Engineer: What is the target?

Analyst: A response regulator from Xanthocytophaga, possibly just one domain of it.

Engineer: The binder is an antibody Fv, numbered sequentially along each chain.

Target sequence: MISIPTQQILLIEDNADYRWELACCLETSLSNCQIVTLSENEQALAWLSYAPIQPDLILWSVDMMLRDNFQQIVAIRNNSVCKYVPIVGLADYCNEEWILRCYRMGVKAYVVKPHSKGECLALERIIESFQPITTRPTYV

Starting design: VH: QVQLQESGPGLVKPSETLSLTCAVSGYSNLTRLKFGWIRQPPGKGLEWIGSIRGSDFPAYNPSLKSRVTISVDTSKNQFSLKLSSVTAADTAVYYCAGRGLSKRDDENWGQGTLVTVSS VL: QSVLTQPPSVSAAPGQKVTISCSGSSSNNDLDDPSWYQQLPGTAPKLLIYDNDKLASGIPDRFSGSKSGTSATLGITGLQTGDEADYYCGTWTPNYTFVFGGGTKLEIK

Co-folded model of the target and the binder:
Amino acid sequence: MISIPTQQILLIEDNADYRWELACCLETSLSNCQIVTLSENEQALAWLSYAPIQPDLILWSVDMMLRDNFQQIVAIRNNSVCKYVPIVGLADYCNEEWILRCYRMGVKAYVVKPHSKGECLALERIIESFQPITTRPTYV
Amino acid sequence: QVQLQESGPGLVKPSETLSLTCAVSGYSNLTRLKFGWIRQPPGKGLEWIGSIRGSDFPAYNPSLKSRVTISVDTSKNQFSLKLSSVTAADTAVYYCAGRGLSKRDDENWGQGTLVTVSS
Amino acid sequence: QSVLTQPPSVSAAPGQKVTISCSGSSSNNDLDDPSWYQQLPGTAPKLLIYDNDKLASGIPDRFSGSKSGTSATLGITGLQTGDEADYYCGTWTPNYTFVFGGGTKLEIK
């Protein structure tokens, strides 16, 4: 039996159908994760401030980050509890200006939103690179 | 304009597979669409069956998941519903629906087709 | 799973305003950006409102959506006889299921 810590993922996306469908796909294909969803930028700092365990990763719609001119990311980066949580941007399209803005704001990856199984596999590999390292002994 | 039309047998025997198709017209690339199936038992409300994005990314109602398959045939501009092991509880008007992958504002529904499960 | 509760019917006169409520059974996760559908007699449903308060394409702005806590509201102003229909709310639940409310019949008297 192998003990692996559950990966905690926060998904911020205001398109309800896509949010729930992506979360379902990720929970099905990533065998050891929990996904929390938020529909509004303004919910992020409050949720992170009161979370008993910080998420290992935030998946955040780039359209939403652009809409508030990255104000919530700035607020998160100024918070001593949650400022180091990695953020991956999910965007409808590649846009050179948006990519550059995301990286300048400390977004770790810019990914086109998956709408097929093949595209989901690419996102899954990125998510796996942020998995926590277990300190528990491996059972034999 | 995207237009949708359901077709299939109006009568299915218990324990058999309900099989419906939805013909899509007014759009050339089904891999850029999301499709759904919804049913309405006579005199009752709406029940979501499932959806499929980009031709290979399905989501299903958990209560039906073991019996349902939704698929897309891009060469025929159609998508389909298969519901196995039907009972009288599966009698309903079946609707297909479609829209763009990212935008929900332009959602179109078929007219619906009644499927009766009876011996 | 959460059951979405709607009044079975509401009525109002032409030109008036009406609201239709949609309530979930759990306090914190029942209504995640609900949508609203209109079903005219003998026809398929049509999307009116998505993502809580956004108008679907071609829907006049006399239709509106809002949410407060675990309750959502569809508002219709300037009622017309052609608005007589069944109205359904819809939302996602934590079990990755999309659910519809039981429906509300709007009668124009």

Where is the site?

Analyst: Mainly on the target's helical stretch from Ala16 to Glu27, with nearby loops and the segment from His115 to Cys120. These structures and outcomes, however plausible, are computed rather than measured.

Engineer: Heavy-chain Leu101 in CDR-H3 rests against target His115. Would L101Y make a stronger or weaker candidate?

Analyst: Weaker, the predictions suggest. Tyrosine still meets His115, and heavy-chain Arg53 and Gly54 gain contact there, but heavy-chain Phe57 loses target Cys120. The larger ring may disturb neighboring packing.

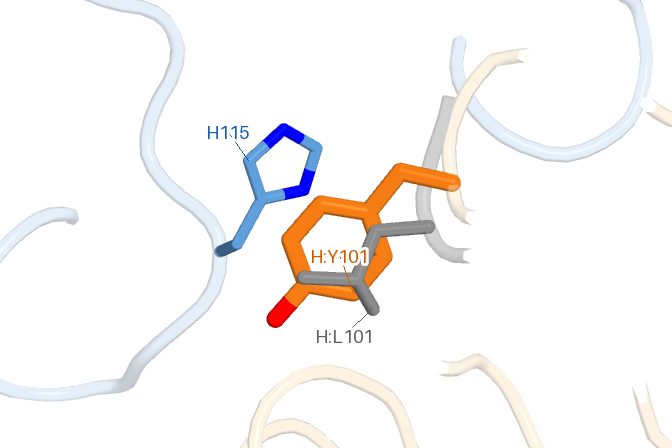
Heavy-chain L101Y beside target His115, with the old side chain gray, the new one orange and target residues blue. The close-ups each come from a single predicted structure, whose polar contacts are dashed; the description keeps to bonds found in a majority of the models.

Engineer: Light-chain Trp92 in CDR-L3 covers target Ala16, Asp17, Trp20 and Glu21, hydrogen-bonding to Asp17. Does W92Y strengthen binding?

Analyst: No, predicted binding gets far weaker. The variant cannot be placed reliably, so its contacts are unknown. A smaller ring may not span this patch.

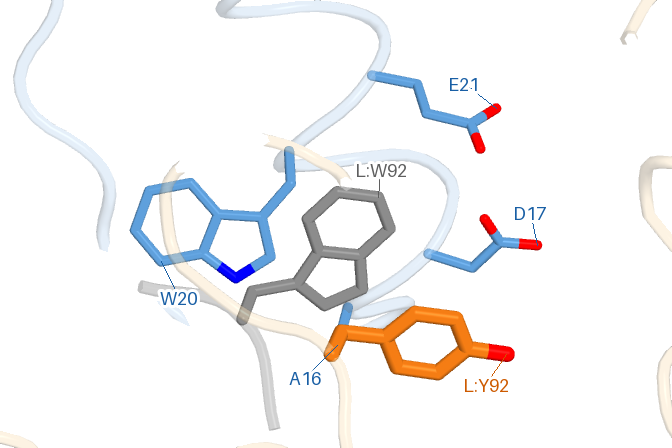
Light-chain W92Y with target Ala16, Asp17, Trp20 and Glu21.

Engineer: Light-chain Thr97 in CDR-L3 has no lasting target contact. Which binds more tightly, T97S or the baseline, our best design so far?

Analyst: Neither; they look equivalent in the predictions. Serine also stays clear of the target, and small contact gains elsewhere bring no evident benefit. Threonine stays.

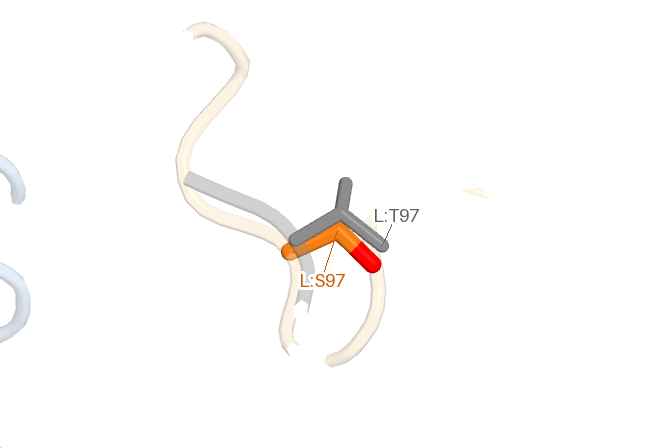
Light-chain T97S, with no target residue close enough to draw.

Engineer: Heavy-chain Arg53 in CDR-H2 lies against target Tyr18, salt-bridges Glu21 and hydrogen-bonds to His115. Is R53K a stronger or weaker candidate?

Analyst: Far weaker, by prediction, with no dependable binding geometry. Lysine keeps the charge but lacks the flat, branched guanidinium group that probably lets arginine engage these partners together.

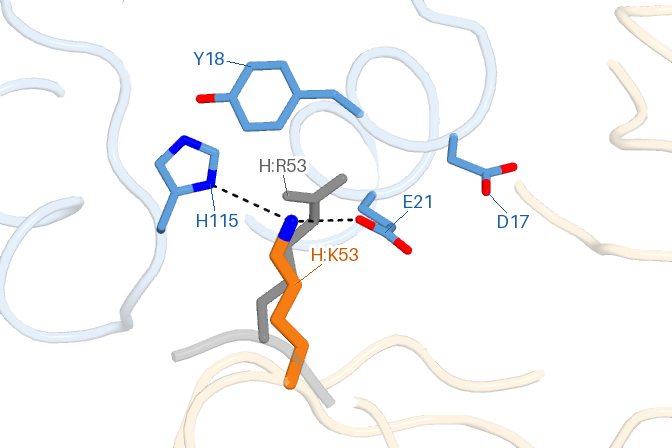
Heavy-chain R53K with target Asp17, Tyr18, Glu21 and His115.

Engineer: Does R53H, replacing that same arginine, strengthen binding?

Analyst: No, modelled binding gets far weaker, and the placement is again uncertain. Histidine is shorter and mostly neutral, so the position seems to need arginine's reach, charge and shape combined.

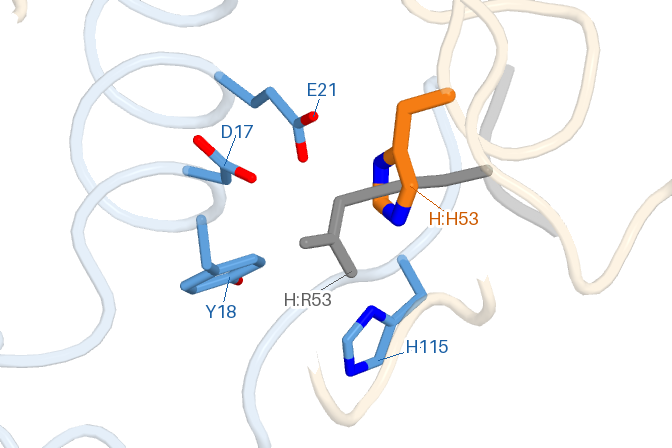
Heavy-chain R53H with target Asp17, Tyr18, Glu21 and His115.

Engineer: Heavy-chain Phe57 in CDR-H2 touches target Cys25, His115, Ser116 and Cys120. Which binds more tightly, F57M or the baseline?

Analyst: F57M is predicted to, and it becomes the baseline. Methionine keeps those partners and reaches target Leu22, while heavy-chain Arg53 settles against His115 and heavy-chain Asp56 leaves Ser116. A flexible nonpolar chain may fit here better than a rigid ring.

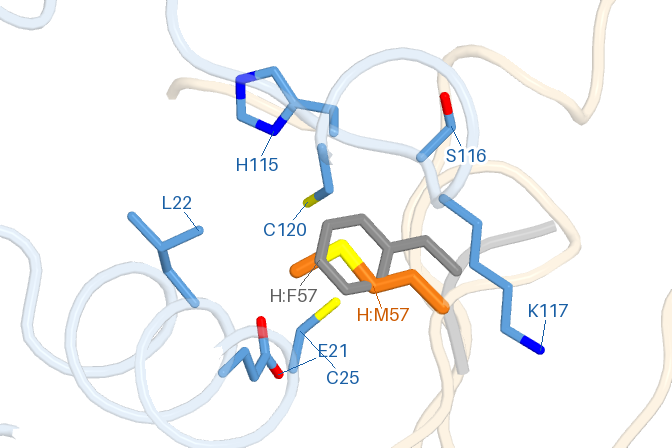
Heavy-chain F57M with target residues including Leu22, Cys25, His115, Ser116 and Cys120.

Engineer: Back to light-chain Trp92, over target Ala16, Asp17, Trp20 and Glu21. Would W92L be stronger or weaker?

Analyst: Far weaker, the modelling suggests, and no trustworthy arrangement emerges. Leucine offers neither a broad ring nor a hydrogen-bond donor for Asp17, and both losses could matter.

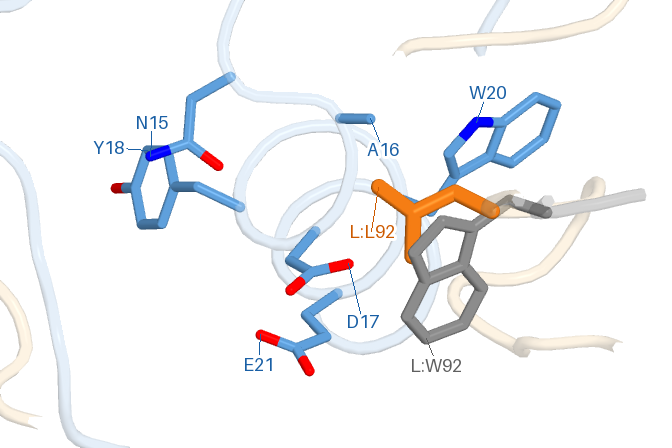
Light-chain W92L laid onto the earlier design's pose, with target residues including Ala16, Asp17, Trp20 and Glu21.

Engineer: Heavy-chain Pro58 in CDR-H2 only grazes target Lys117. Does P58T strengthen binding?

Analyst: Yes, predicted binding strengthens, and the substitution joins the baseline. Threonine makes no consistent target contact, so contacts don't explain the gain. Removing proline's backbone constraint might help the loop settle.

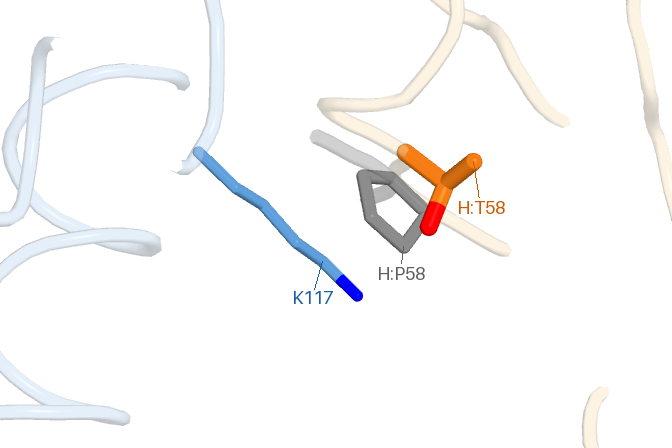
Heavy-chain P58T near target Lys117.

Engineer: Light-chain Tyr96 in CDR-L3 lies along target Trp20, Ala23, Cys24 and Glu27, hydrogen-bonding to Glu27. How does Y96W compare with the baseline?

Analyst: The baseline is expected to bind more tightly. Tryptophan touches the same residues but loses the hydrogen bond, suggesting that tyrosine's hydroxyl matters more than extra ring surface.

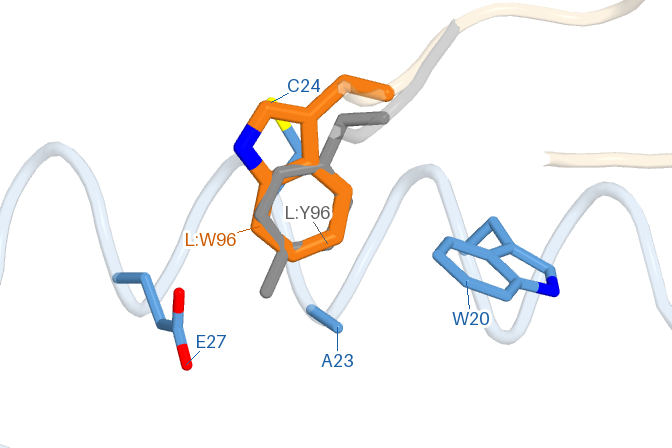
Light-chain Y96W with target Trp20, Ala23, Cys24 and Glu27.

Engineer: Light-chain Trp92 still covers its patch and bonds to target Asp17. Is W92Y stronger or weaker on this updated baseline?

Analyst: Weaker, as modelled. Tyrosine touches Asp17 and Trp20 but loses Ala16, Glu21 and the hydrogen bond. Heavy-chain Arg53 gains a salt bridge to Asp17, yet heavy-chain Ser51 and light-chain Asp33 and Asp51 lose hydrogen bonds. Tryptophan probably steadies its surroundings too.

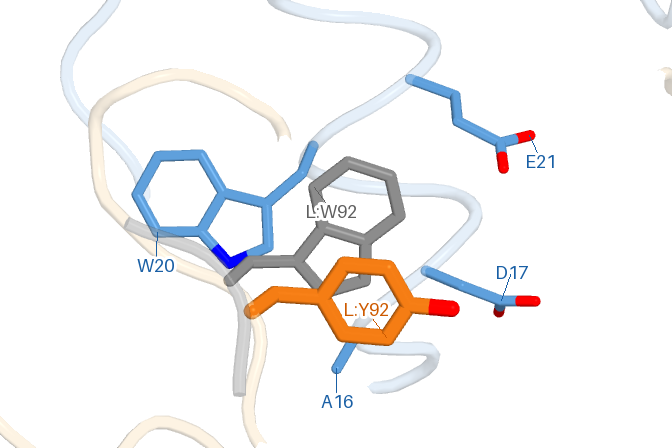
Light-chain W92Y with target Ala16, Asp17, Trp20 and Glu21.

Engineer: Light-chain Asp32 in CDR-L1 salt-bridges target Arg19 and hydrogen-bonds to Trp20. Does D32M strengthen binding?

Analyst: No, predicted binding stays about the same, so aspartate remains. Methionine gives up both polar links and leans on Trp20. Nonpolar contact may compensate, and light-chain Asp33 still pairs with Arg19.

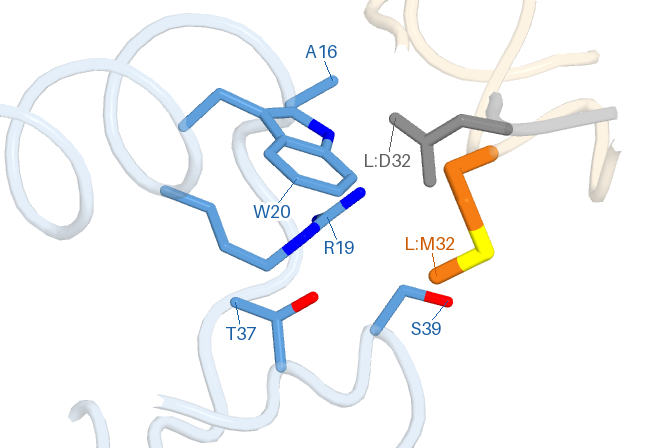
Light-chain D32M with target residues including Arg19 and Trp20.

Engineer: Heavy-chain Ser51 in CDR-H2 hydrogen-bonds to target Glu21. Which binds more tightly, S51T or the baseline?

Analyst: Neither; the predictions look alike, and serine stays. Threonine's hydroxyl keeps the bond, and its extra methyl group seems merely tolerated.

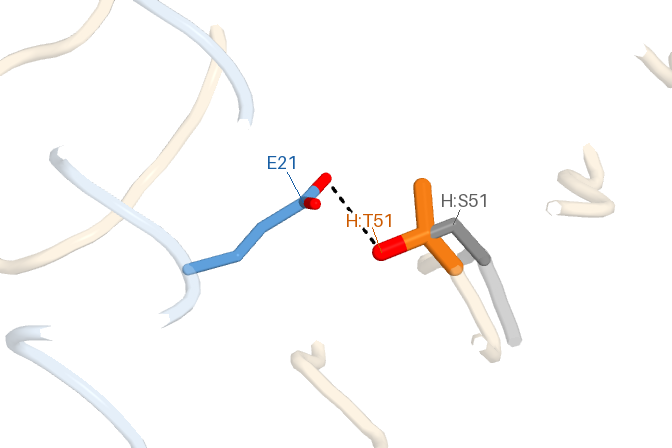
Heavy-chain S51T with target Glu21.

Engineer: Heavy-chain Arg104 in CDR-H3 initially salt-bridged target Asp17 but now rests against Asn15. Would R104Y be stronger or weaker?

Analyst: It is predicted to be equivalent, so arginine is retained. Tyrosine just brushes target Arg67. Heavy-chain Lys103 gains a salt bridge to target Asp14 and contact with Asn15, while heavy-chain Arg99 loses its bridge to Asp17. These shifts may cancel.

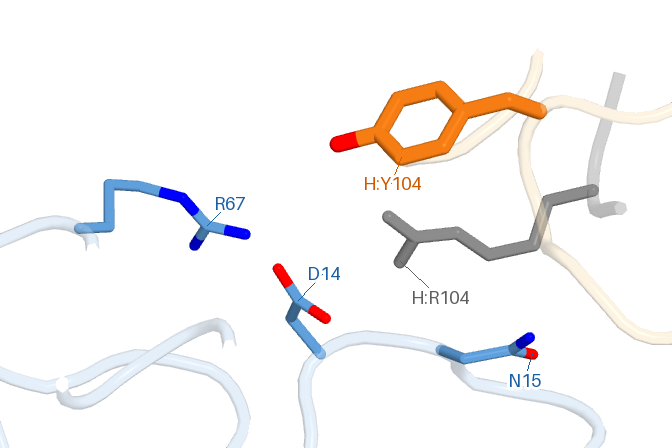
Heavy-chain R104Y with target Asp14, Asn15 and Arg67.

Engineer: Does W92I strengthen binding, replacing the light-chain tryptophan over target Ala16, Asp17, Trp20 and Glu21?

Analyst: No, computed binding gets far weaker. Isoleucine reaches only Asp17 and Trp20, cannot donate the hydrogen bond, and loses the same surrounding bonds as tyrosine. Hydrophobicity alone appears insufficient.

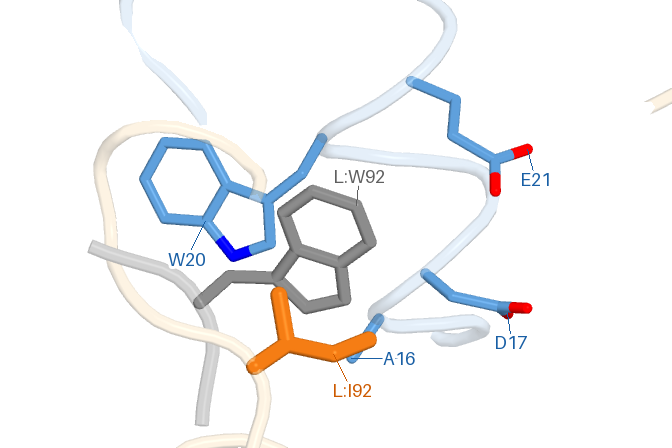
Light-chain W92I with target Ala16, Asp17, Trp20 and Glu21.

Engineer: Heavy-chain Asp56 in CDR-H2 touches target Lys117 and hydrogen-bonds to its backbone. Which binds more tightly, D56Q or the baseline?

Analyst: The baseline, by a large predicted margin. Glutamine keeps those contacts and adds Ser116, but the backbone hydrogen bond between heavy-chain Gly54 and target His115 disappears. The longer chain may displace the loop, and losing negative charge near a lysine could also hurt.

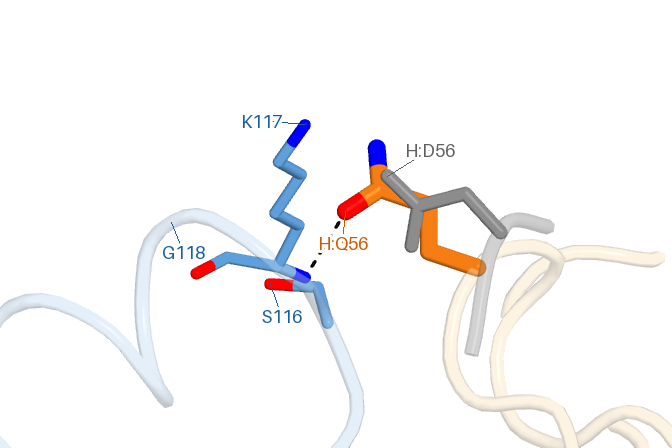
Heavy-chain D56Q with target Ser116, Lys117 and Gly118.

Engineer: Heavy-chain Ala59 in CDR-H2 makes no regular target contact. Would A59F be stronger or weaker?

Analyst: Stronger, the predictions indicate, and it enters the baseline. Phenylalanine reaches target Glu21 and Cys24, while light-chain Asp51 gains contact with Asn15. The ring likely covers helix surface that alanine is too short to reach.

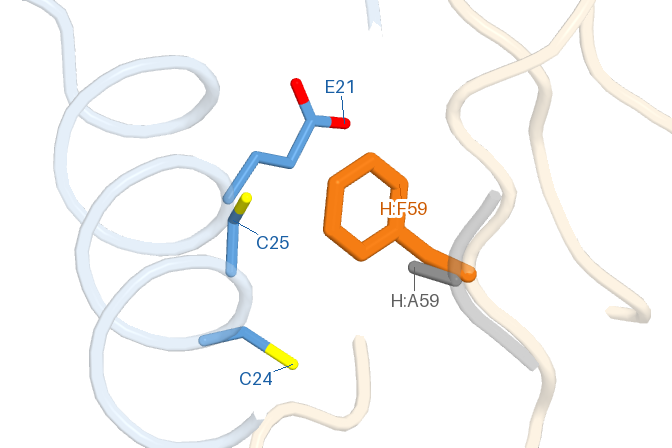
Heavy-chain A59F with target Glu21, Cys24 and Cys25.

Engineer: Light-chain Thr97 still has no stable target contact. Does T97S strengthen binding now?

Analyst: No, modelled binding stays about the same. Serine doesn't engage the target either, so the methyl group seems unimportant. The baseline is unchanged.

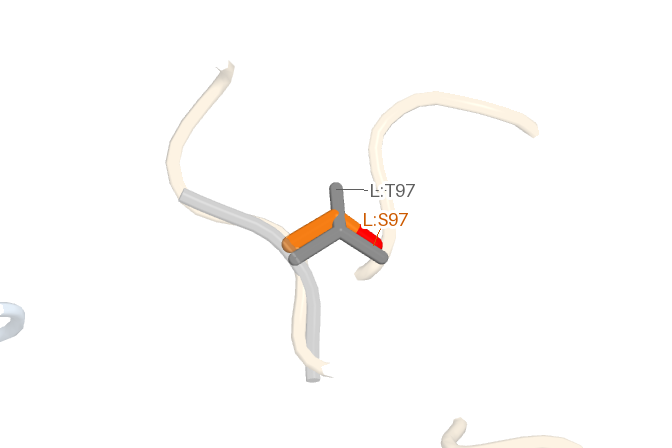
Light-chain T97S, with no target residue near enough to show.

Engineer: Which design comes out best overall?

Analyst: The one carrying heavy-chain F57M, P58T and A59F, all in CDR-H2. It is predicted to bind far better than the start, with a confidently modelled interface.

Final design: VH: QVQLQESGPGLVKPSETLSLTCAVSGYSNLTRLKFGWIRQPPGKGLEWIGSIRGSDMTFYNPSLKSRVTISVDTSKNQFSLKLSSVTAADTAVYYCAGRGLSKRDDENWGQGTLVTVSS VL: QSVLTQPPSVSAAPGQKVTISCSGSSSNNDLDDPSWYQQLPGTAPKLLIYDNDKLASGIPDRFSGSKSGTSATLGITGLQTGDEADYYCGTWTPNYTFVFGGGTKLEIK

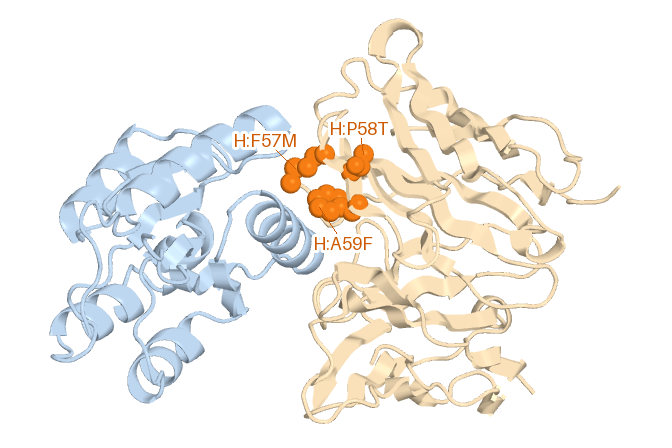
The whole final complex, with the target pale blue, the binder pale orange and side chains differing from the start as orange spheres.

Engineer: So what does this target want from a binder?

Analyst: The predictions favor light-chain Trp92 across target Asp17, Trp20 and Glu21, heavy-chain Arg53 linking Tyr18, Glu21 and His115, and a short acidic heavy-chain Asp56 beside Lys117. Light-chain Tyr96 supplies a hydroxyl for target Glu27. Heavy-chain Lys34 and Arg99 meet the target's acidic patch and light-chain Asp33 meets Arg19, though no step tests them.

In the heavy chain, they also favor flexible methionine at 57, threonine over proline at 58, and phenylalanine at 59 against the helix. Heavy-chain 51 and 104 and light-chain 32 and 97 tolerate the substitutions tried. The changes to avoid are shrinking light-chain Trp92, replacing heavy-chain Arg53 even with lysine, turning heavy-chain Asp56 into glutamine, and putting bulkier rings at heavy-chain 101 or light-chain 96.